# Fitting a minibinder to a flagellin's helices

The starting design is a helical minibinder of 94 residues that has no reliably predicted position on its target, a flagellin C-terminal domain-containing protein from a Poribacteria bacterium. All structures and outcomes here come from computation, and none has been measured.

Target sequence: MISNANWRILEKTNRMLALNWEALKRARATEDKHTIKMAEMNYFQALQSVIVSTQNAVAQQTISTLSK

Starting design: SEREVKLFKEQAEAAGVPEEIIEALGEDLEKLARIAVNAIFEAFEAFGPDEAEEALEEYREEAGLDEDDSARVFTKRMAEDLKDPYEELWEELN

Folding the sequences together gives this model.
């Protein structure tokens, strides 16, 4: 089973991704290239954090399973 | 949901996760799959499947991530492999 600590990280990163998606939509509405680019960077940082969190959760489960 | 689990399982196997570990995830597998696959599908919604790959490369360069960074490689691989499943799902919804 995935640890409760890892589930909290996953929930947090998933929420941050949703917030950054909303921020990106707002940035796109400004039609300002710099504002849009910054929001895109923040969005992809959040996306990578979600994927890293899933990768880490699987890796920790793998270590726990093999060490037993 | 079963489709999400199948896609995530295929990605985990491609990344080298042993099948016995995938099975040991049990009920957590579905939750992980939903999080990971939906995150990539949302990026496809935000940018388009081809454009999302290009944007990920721009992010990598601007963030200073090495090509060997495992998280970047995993994210890029998922984006590459989920294009056809995403387009298949889109056709089912429309």
């Amino acid at each position: 089973m995935i640890s409760n600590a890892n589930w909290r990280i996953l929930e947090k990163t998933n929420r941050m991704l949703a917030l950054n998606w909303e921020a990106l939509k707002r940035a796109r509405a400004t039609e300002d290239k710099h504002t849009i680019k910054m929001a895109e960077m923040n969005y992809f940082q959040a996306l990578q954090s979600v994927i890293v969190s899933t990768q880490n959760a699987v890796a920790q489960q793998t270590i726990s399973t093999l060490s037993k | 949901s079963e489709r999400e689990v199948k896609l995530f399982k295929e990605q985990a196997e491609a990344a080298g996760v042993p099948e016995e570990i995938i099975e040991a995830l049990g009920e957590d597998l579905e939750k992980l799959a939903r999080i990971a696959v939906n995150a990539i599908f949302e990026a496809f919604e935000a940018f388009g499947p081809d454009e999302a790959e290009e944007a990920l490369e721009e992010y990598r360069e601007e963030a200073g991530l090495d090509e060997d960074d495992s998280a970047r490689v995993f994210t890029k691989r998922m984006a590459e492999d989920l294009k056809d499943p995403y387009e298949e799902l889109w056709e089912e919804l429309n």

Each mutant substitutes binder residues in the running best, initially the starting design, and is compared with it.

## Binder helices 3 and 5

Q: Binder D28, in helix 3, has no assignable target partner. What does D28W do?

A: It is predicted to diminish binding. Tryptophan offers a broad surface for burial, but the binder's placement remains uncertain.

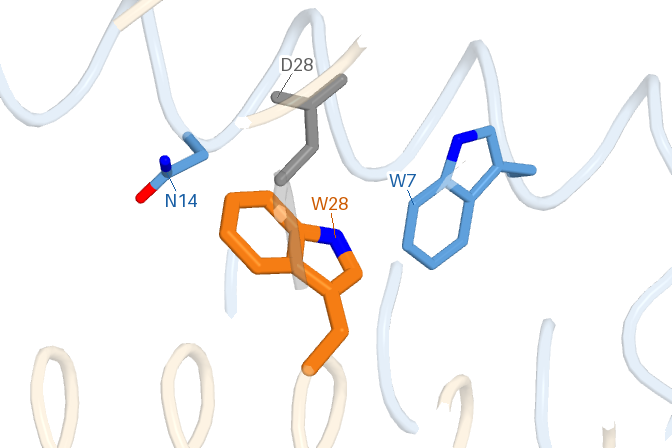
D28W, with the old binder overlaid on the new pose, shows the old side chain in gray, the new in orange and target W7 and N14 in blue. Throughout, dashed lines are the polar contacts of just the one model drawn; some don't hold up in repeat predictions, and the text doesn't count them.

Q: R72D reverses a charge in helix 5, where the arginine's contacts are unknown. How does it fare?

A: The mutant underperforms in silico, still without a settled pose. Aspartate's low helix propensity may contribute.

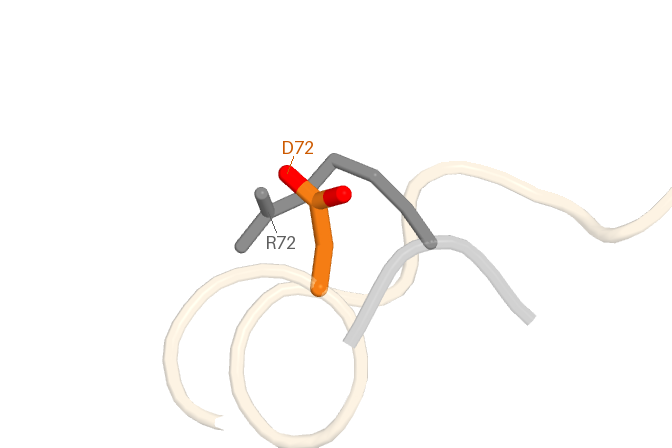
R72D is shown with the old binder overlaid on the new pose and no target residue close enough to draw.

Q: What about E42V, which makes a helix 3 position with undefined contacts nonpolar?

A: It is predicted to bind worse. No dependable interface emerges, and valine's branching near the backbone may suit this helix poorly.

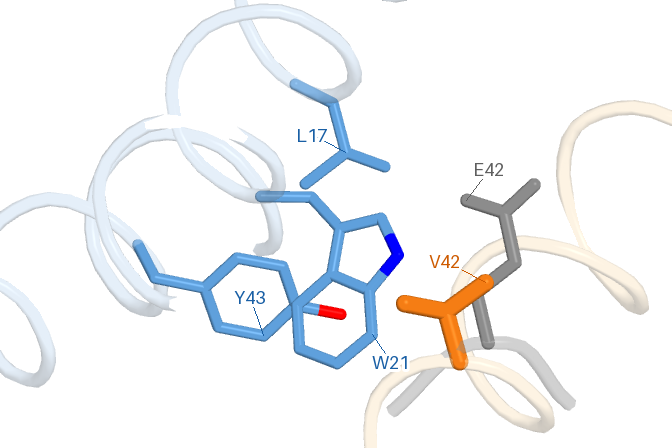
E42V is shown with target L17, W21 and Y43.

Q: M78R puts a charge into helix 5, replacing a methionine with no known partner. What follows?

A: Predicted binding diminishes, and placement stays unresolved. Methionine might support hydrophobic packing that arginine cannot.

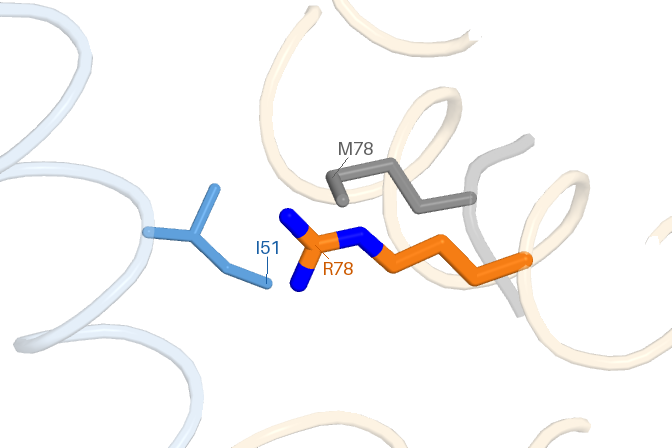
M78R appears near target I51, with the old binder overlaid on the new pose.

Q: Binder T75, also in helix 5, likewise lacks defined contacts. Does T75Y matter?

A: It performs about the same in silico and is not kept. The added ring leaves the pose uncertain.

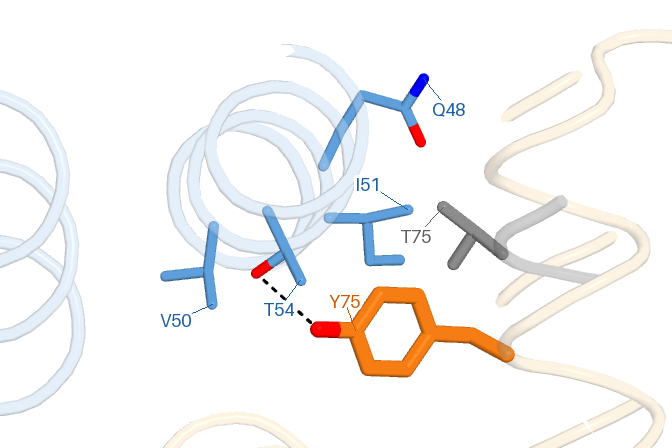
T75Y is shown with target Q48, V50, I51 and T54.

Q: How does S70D fare, replacing a helix 5 serine whose partners are unclear?

A: The mutant is predicted to bind worse. Extra negative charge may be unwelcome in this acidic stretch, though no reliable contacts confirm that.

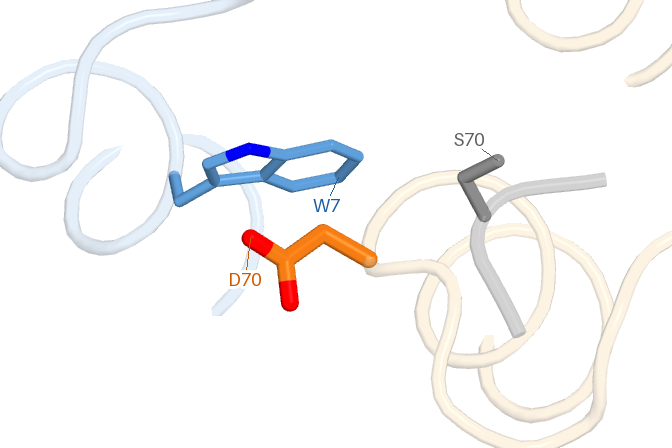
S70D appears near target W7, with the old binder overlaid on the new pose.

## Across binder helices 2 to 5

Q: I21A + F47L shrinks hydrophobic residues in helices 2 and 3, neither with established contacts. What happens?

A: The pair underperforms in silico, with no firm pose. Lost nonpolar surface is a plausible cause, but neither substitution can be singled out.

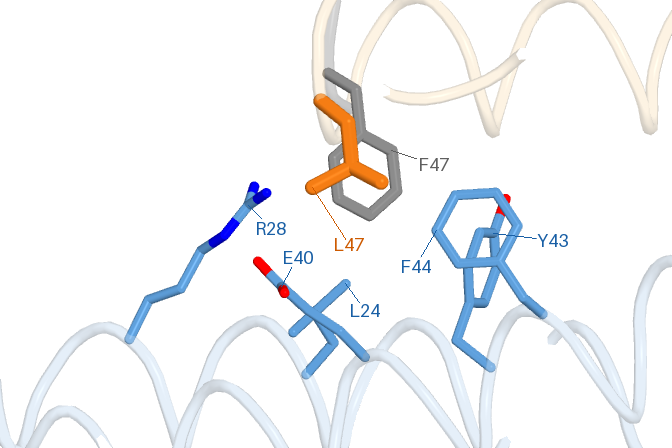
F47L is shown with target L24, R28, E40, Y43 and F44.

Q: Binder I40, in helix 3, has no assignable partner. What does the more flexible side chain of I40M bring?

A: It is predicted to diminish binding. The pose remains doubtful, so contacts cannot explain why.

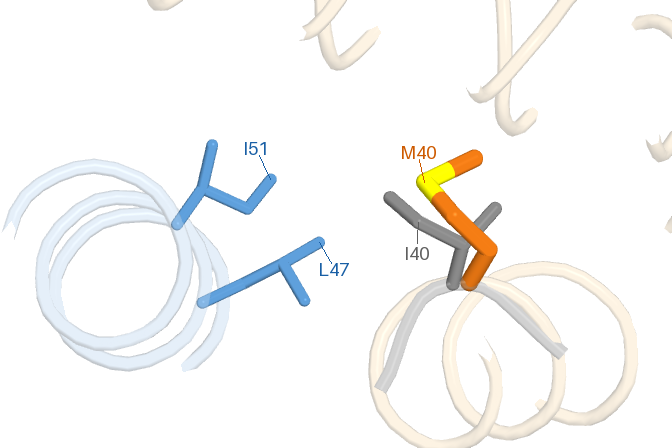
I40M is shown with target L47 and I51.

Q: And I40V + S70A, which trims that isoleucine and removes the serine hydroxyl in helix 5?

A: This mutant is predicted to bind worse, again without a clear placement. Isoleucine's shape, the hydroxyl or both may matter.

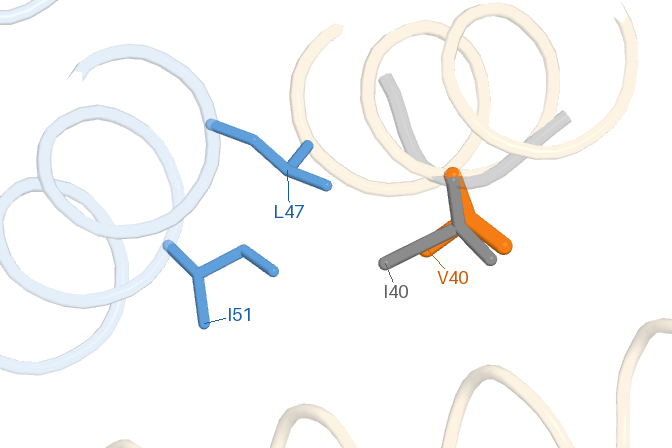
I40V is shown with target L47 and I51.

Q: A24V enlarges a helix 2 alanine with undetermined contacts. What is the effect?

A: Predicted binding is essentially unchanged. The binder still has no settled position, and alanine stays.

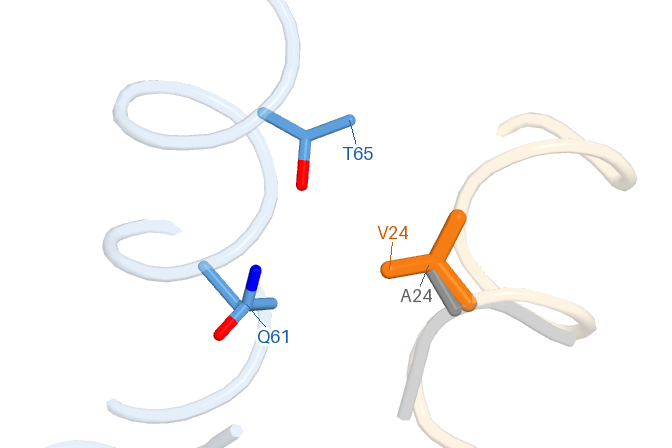
A24V is shown with target Q61 and T65.

Q: A55S + L65D adds polarity to helix 4 and a loop, at positions without known partners. How does it compare?

A: It underperforms in silico, leaving the starting design as the running best. Either substitution could disturb hydrophobic packing, but the pose is too uncertain to tell.

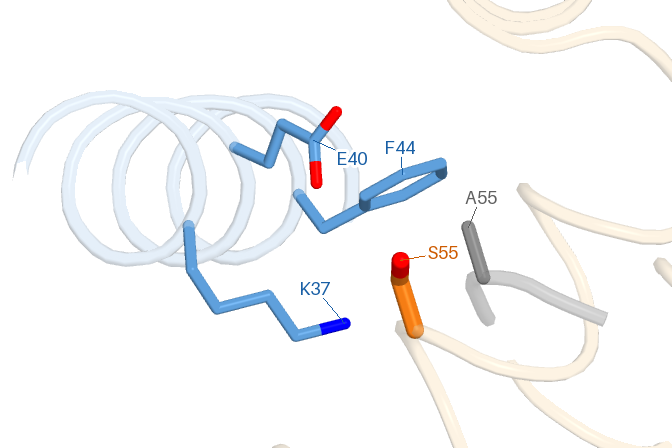
A55S is shown with target K37, E40 and F44.

Q: R72Y places an aromatic ring in helix 5, where arginine has no defined contacts. What results?

A: The mutant is predicted to bind far better and becomes the running best. The binder now takes a definite pose, although its Y72 only grazes target Q48. That contact hardly explains so large a gain, so tyrosine may help indirectly by settling helix 5. Removing the positive charge seems insufficient, given R72D.

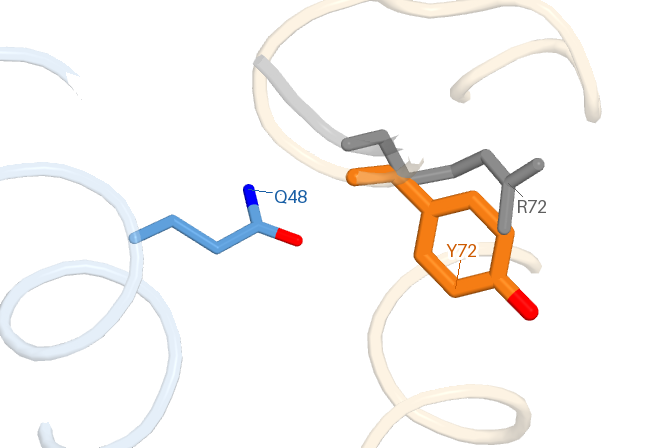
R72Y is shown with target Q48.

## The target surface from M41 to T65

Q: Binder Y59, in helix 4, rests against target M41, F44, Q45 and Q48. What does removing its hydroxyl with Y59F do?

A: The two designs are about level in silico, so tyrosine stays. Phenylalanine meets the same residues, suggesting that the ring does the work.

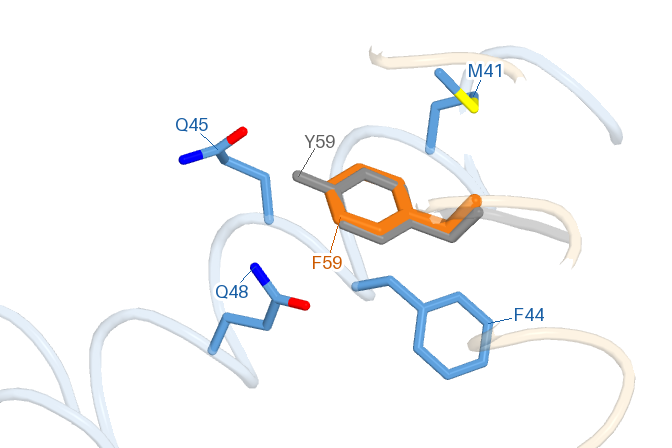
Y59F is shown with target M41, F44, Q45 and Q48.

Q: Binder A36, in helix 3, just brushes target I51 and T54. How does A36V fare?

A: It is predicted to boost binding and joins R72Y in the running best. Valine nestles against both residues, probably filling space that alanine leaves open.

Elsewhere, the backbones of binder S70 and Y72 gain hydrogen bonds to target Q55 and Q48, respectively, and binder A71 meets target I51. Binder F8, I35 and A39 lose their respective contacts with target V58, T54 and V50, so the benefit may involve a broader shift.

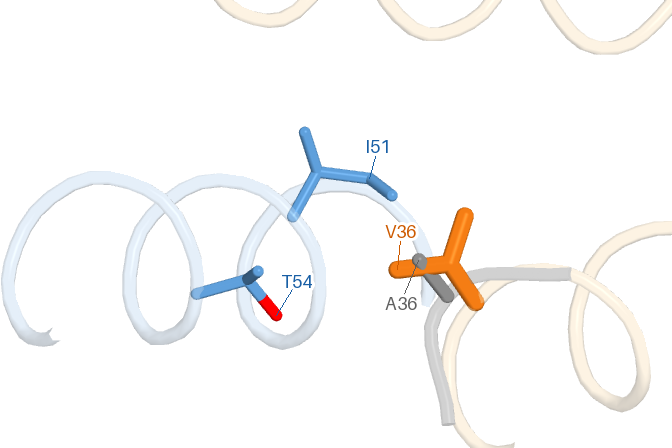
A36V is shown with target I51 and T54.

Q: Binder I21, in helix 2, lies against target T62 and T65. What happens when I21V removes one carbon?

A: The mutant outperforms the running best in silico and replaces it. Valine keeps both contacts and adds target Q61, perhaps because a shorter branch lets the helices approach. Alanine may trim too much, although the earlier I21A came paired with F47L.

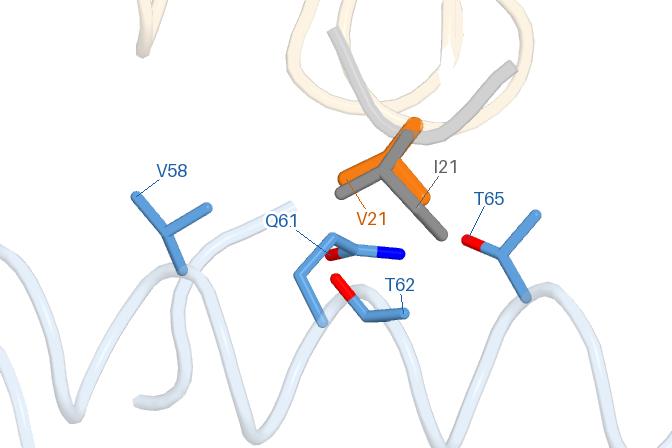
I21V is shown with target V58, Q61, T62 and T65.

## Around the target's aromatic patch and Q48

Q: Binder F47, in helix 3, sits among target L24, E40, Y43 and F44. What does F47E do?

A: It is predicted to bind far worse and is dropped. The binder loses its reliable pose. Glutamate would put a charge among largely nonpolar side chains and beside target E40, a likely penalty on top of losing the ring. The earlier mutant containing F47L is also consistent with a preference for an aromatic here.

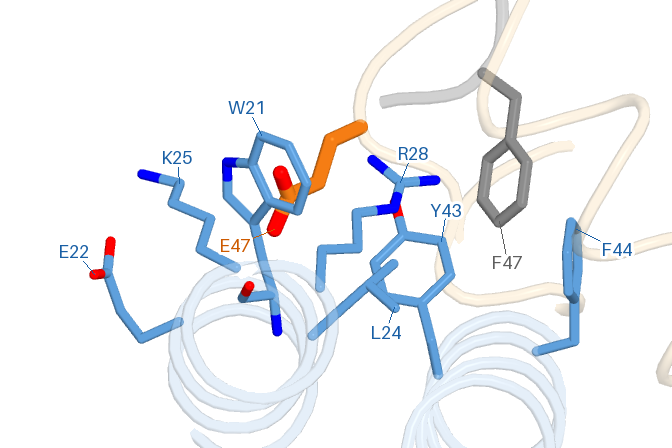
F47E, overlaid on the earlier design's pose, is shown with target residues including W21, L24, R28, Y43 and F44.

Q: Binder E42, in helix 3, leans on target W21, while binder R60, in helix 4, has no consistent target partner. What comes of E42S + R60Y?

A: Together they are predicted to boost binding, and both are carried forward. Binder S42 hydrogen-bonds to target Y43, while binder Y60 lies against target Q48 and hydrogen-bonds to it.

Binder L56 also gains contact with target Q48, and binder S70 adds a hydrogen bond to target Q55. Binder L32, Y59 and F74 lose their packing against target T54, Q48 and I51, respectively. The new hydroxyls plausibly suit their polar partners, and the valine of E42V offers no such group, but the credit cannot be divided.

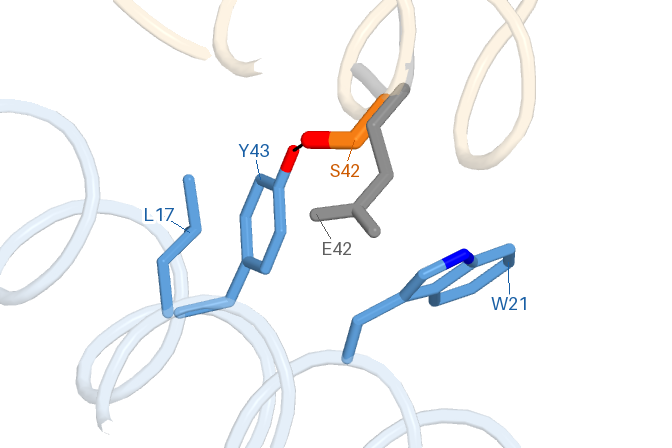
E42S is shown with target L17, W21 and Y43.

Q: Binder F41, in helix 3, makes no persistent target contact. What is the effect of F41A?

A: The mutant underperforms in silico, so phenylalanine stays. Alanine makes no lasting contact either, but target Q48 loses its packing with binder L56 and its hydrogen bond with binder T75. The ring probably braces the binder's helices from within.

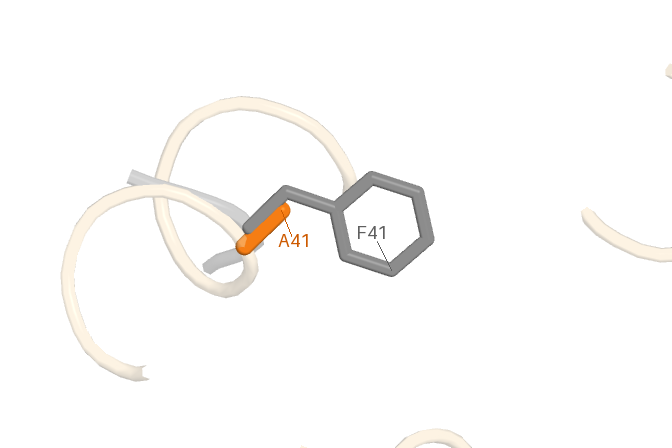
F41A is shown with no target residue near enough to draw.

## The whole interface

The overall best design carries I21V + A36V + E42S + R60Y + R72Y. It is predicted to bind far better than the start, with a confidently modelled interface.

Final sequence: SEREVKLFKEQAEAAGVPEEVIEALGEDLEKLARIVVNAIFSAFEAFGPDEAEEALEEYYEEAGLDEDDSAYVFTKRMAEDLKDPYEELWEELN

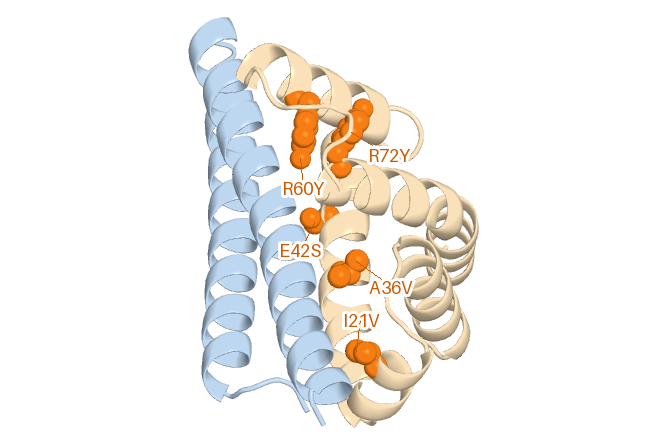
The final complex shows the target in pale blue, the binder in pale orange and the side chains that differ from the start as orange spheres.

The predictions favor aromatic rings around target F44: binder F47 against the patch that includes target L24 and Y43, and tyrosine or phenylalanine at binder position 59. Farther along, they favor compact valines, at binder position 36 against target I51 and T54 and at position 21 against target Q61, T62 and T65.

Polar partners complete the modelled fit. Binder S42 hydrogen-bonds to target Y43, binder Y60 and T75 to target Q48, binder S70 to target Q55, and binder D28 to the backbone of target I2. Binder E58 and E62, neither varied here, form salt bridges with target K37.

The predictions also favor Y72, F41 and I40 in the binder, despite little or no direct target contact. They argue against acidic residues at binder positions 47, 70 and 72, tryptophan at 28, valine at 42 and arginine at 78.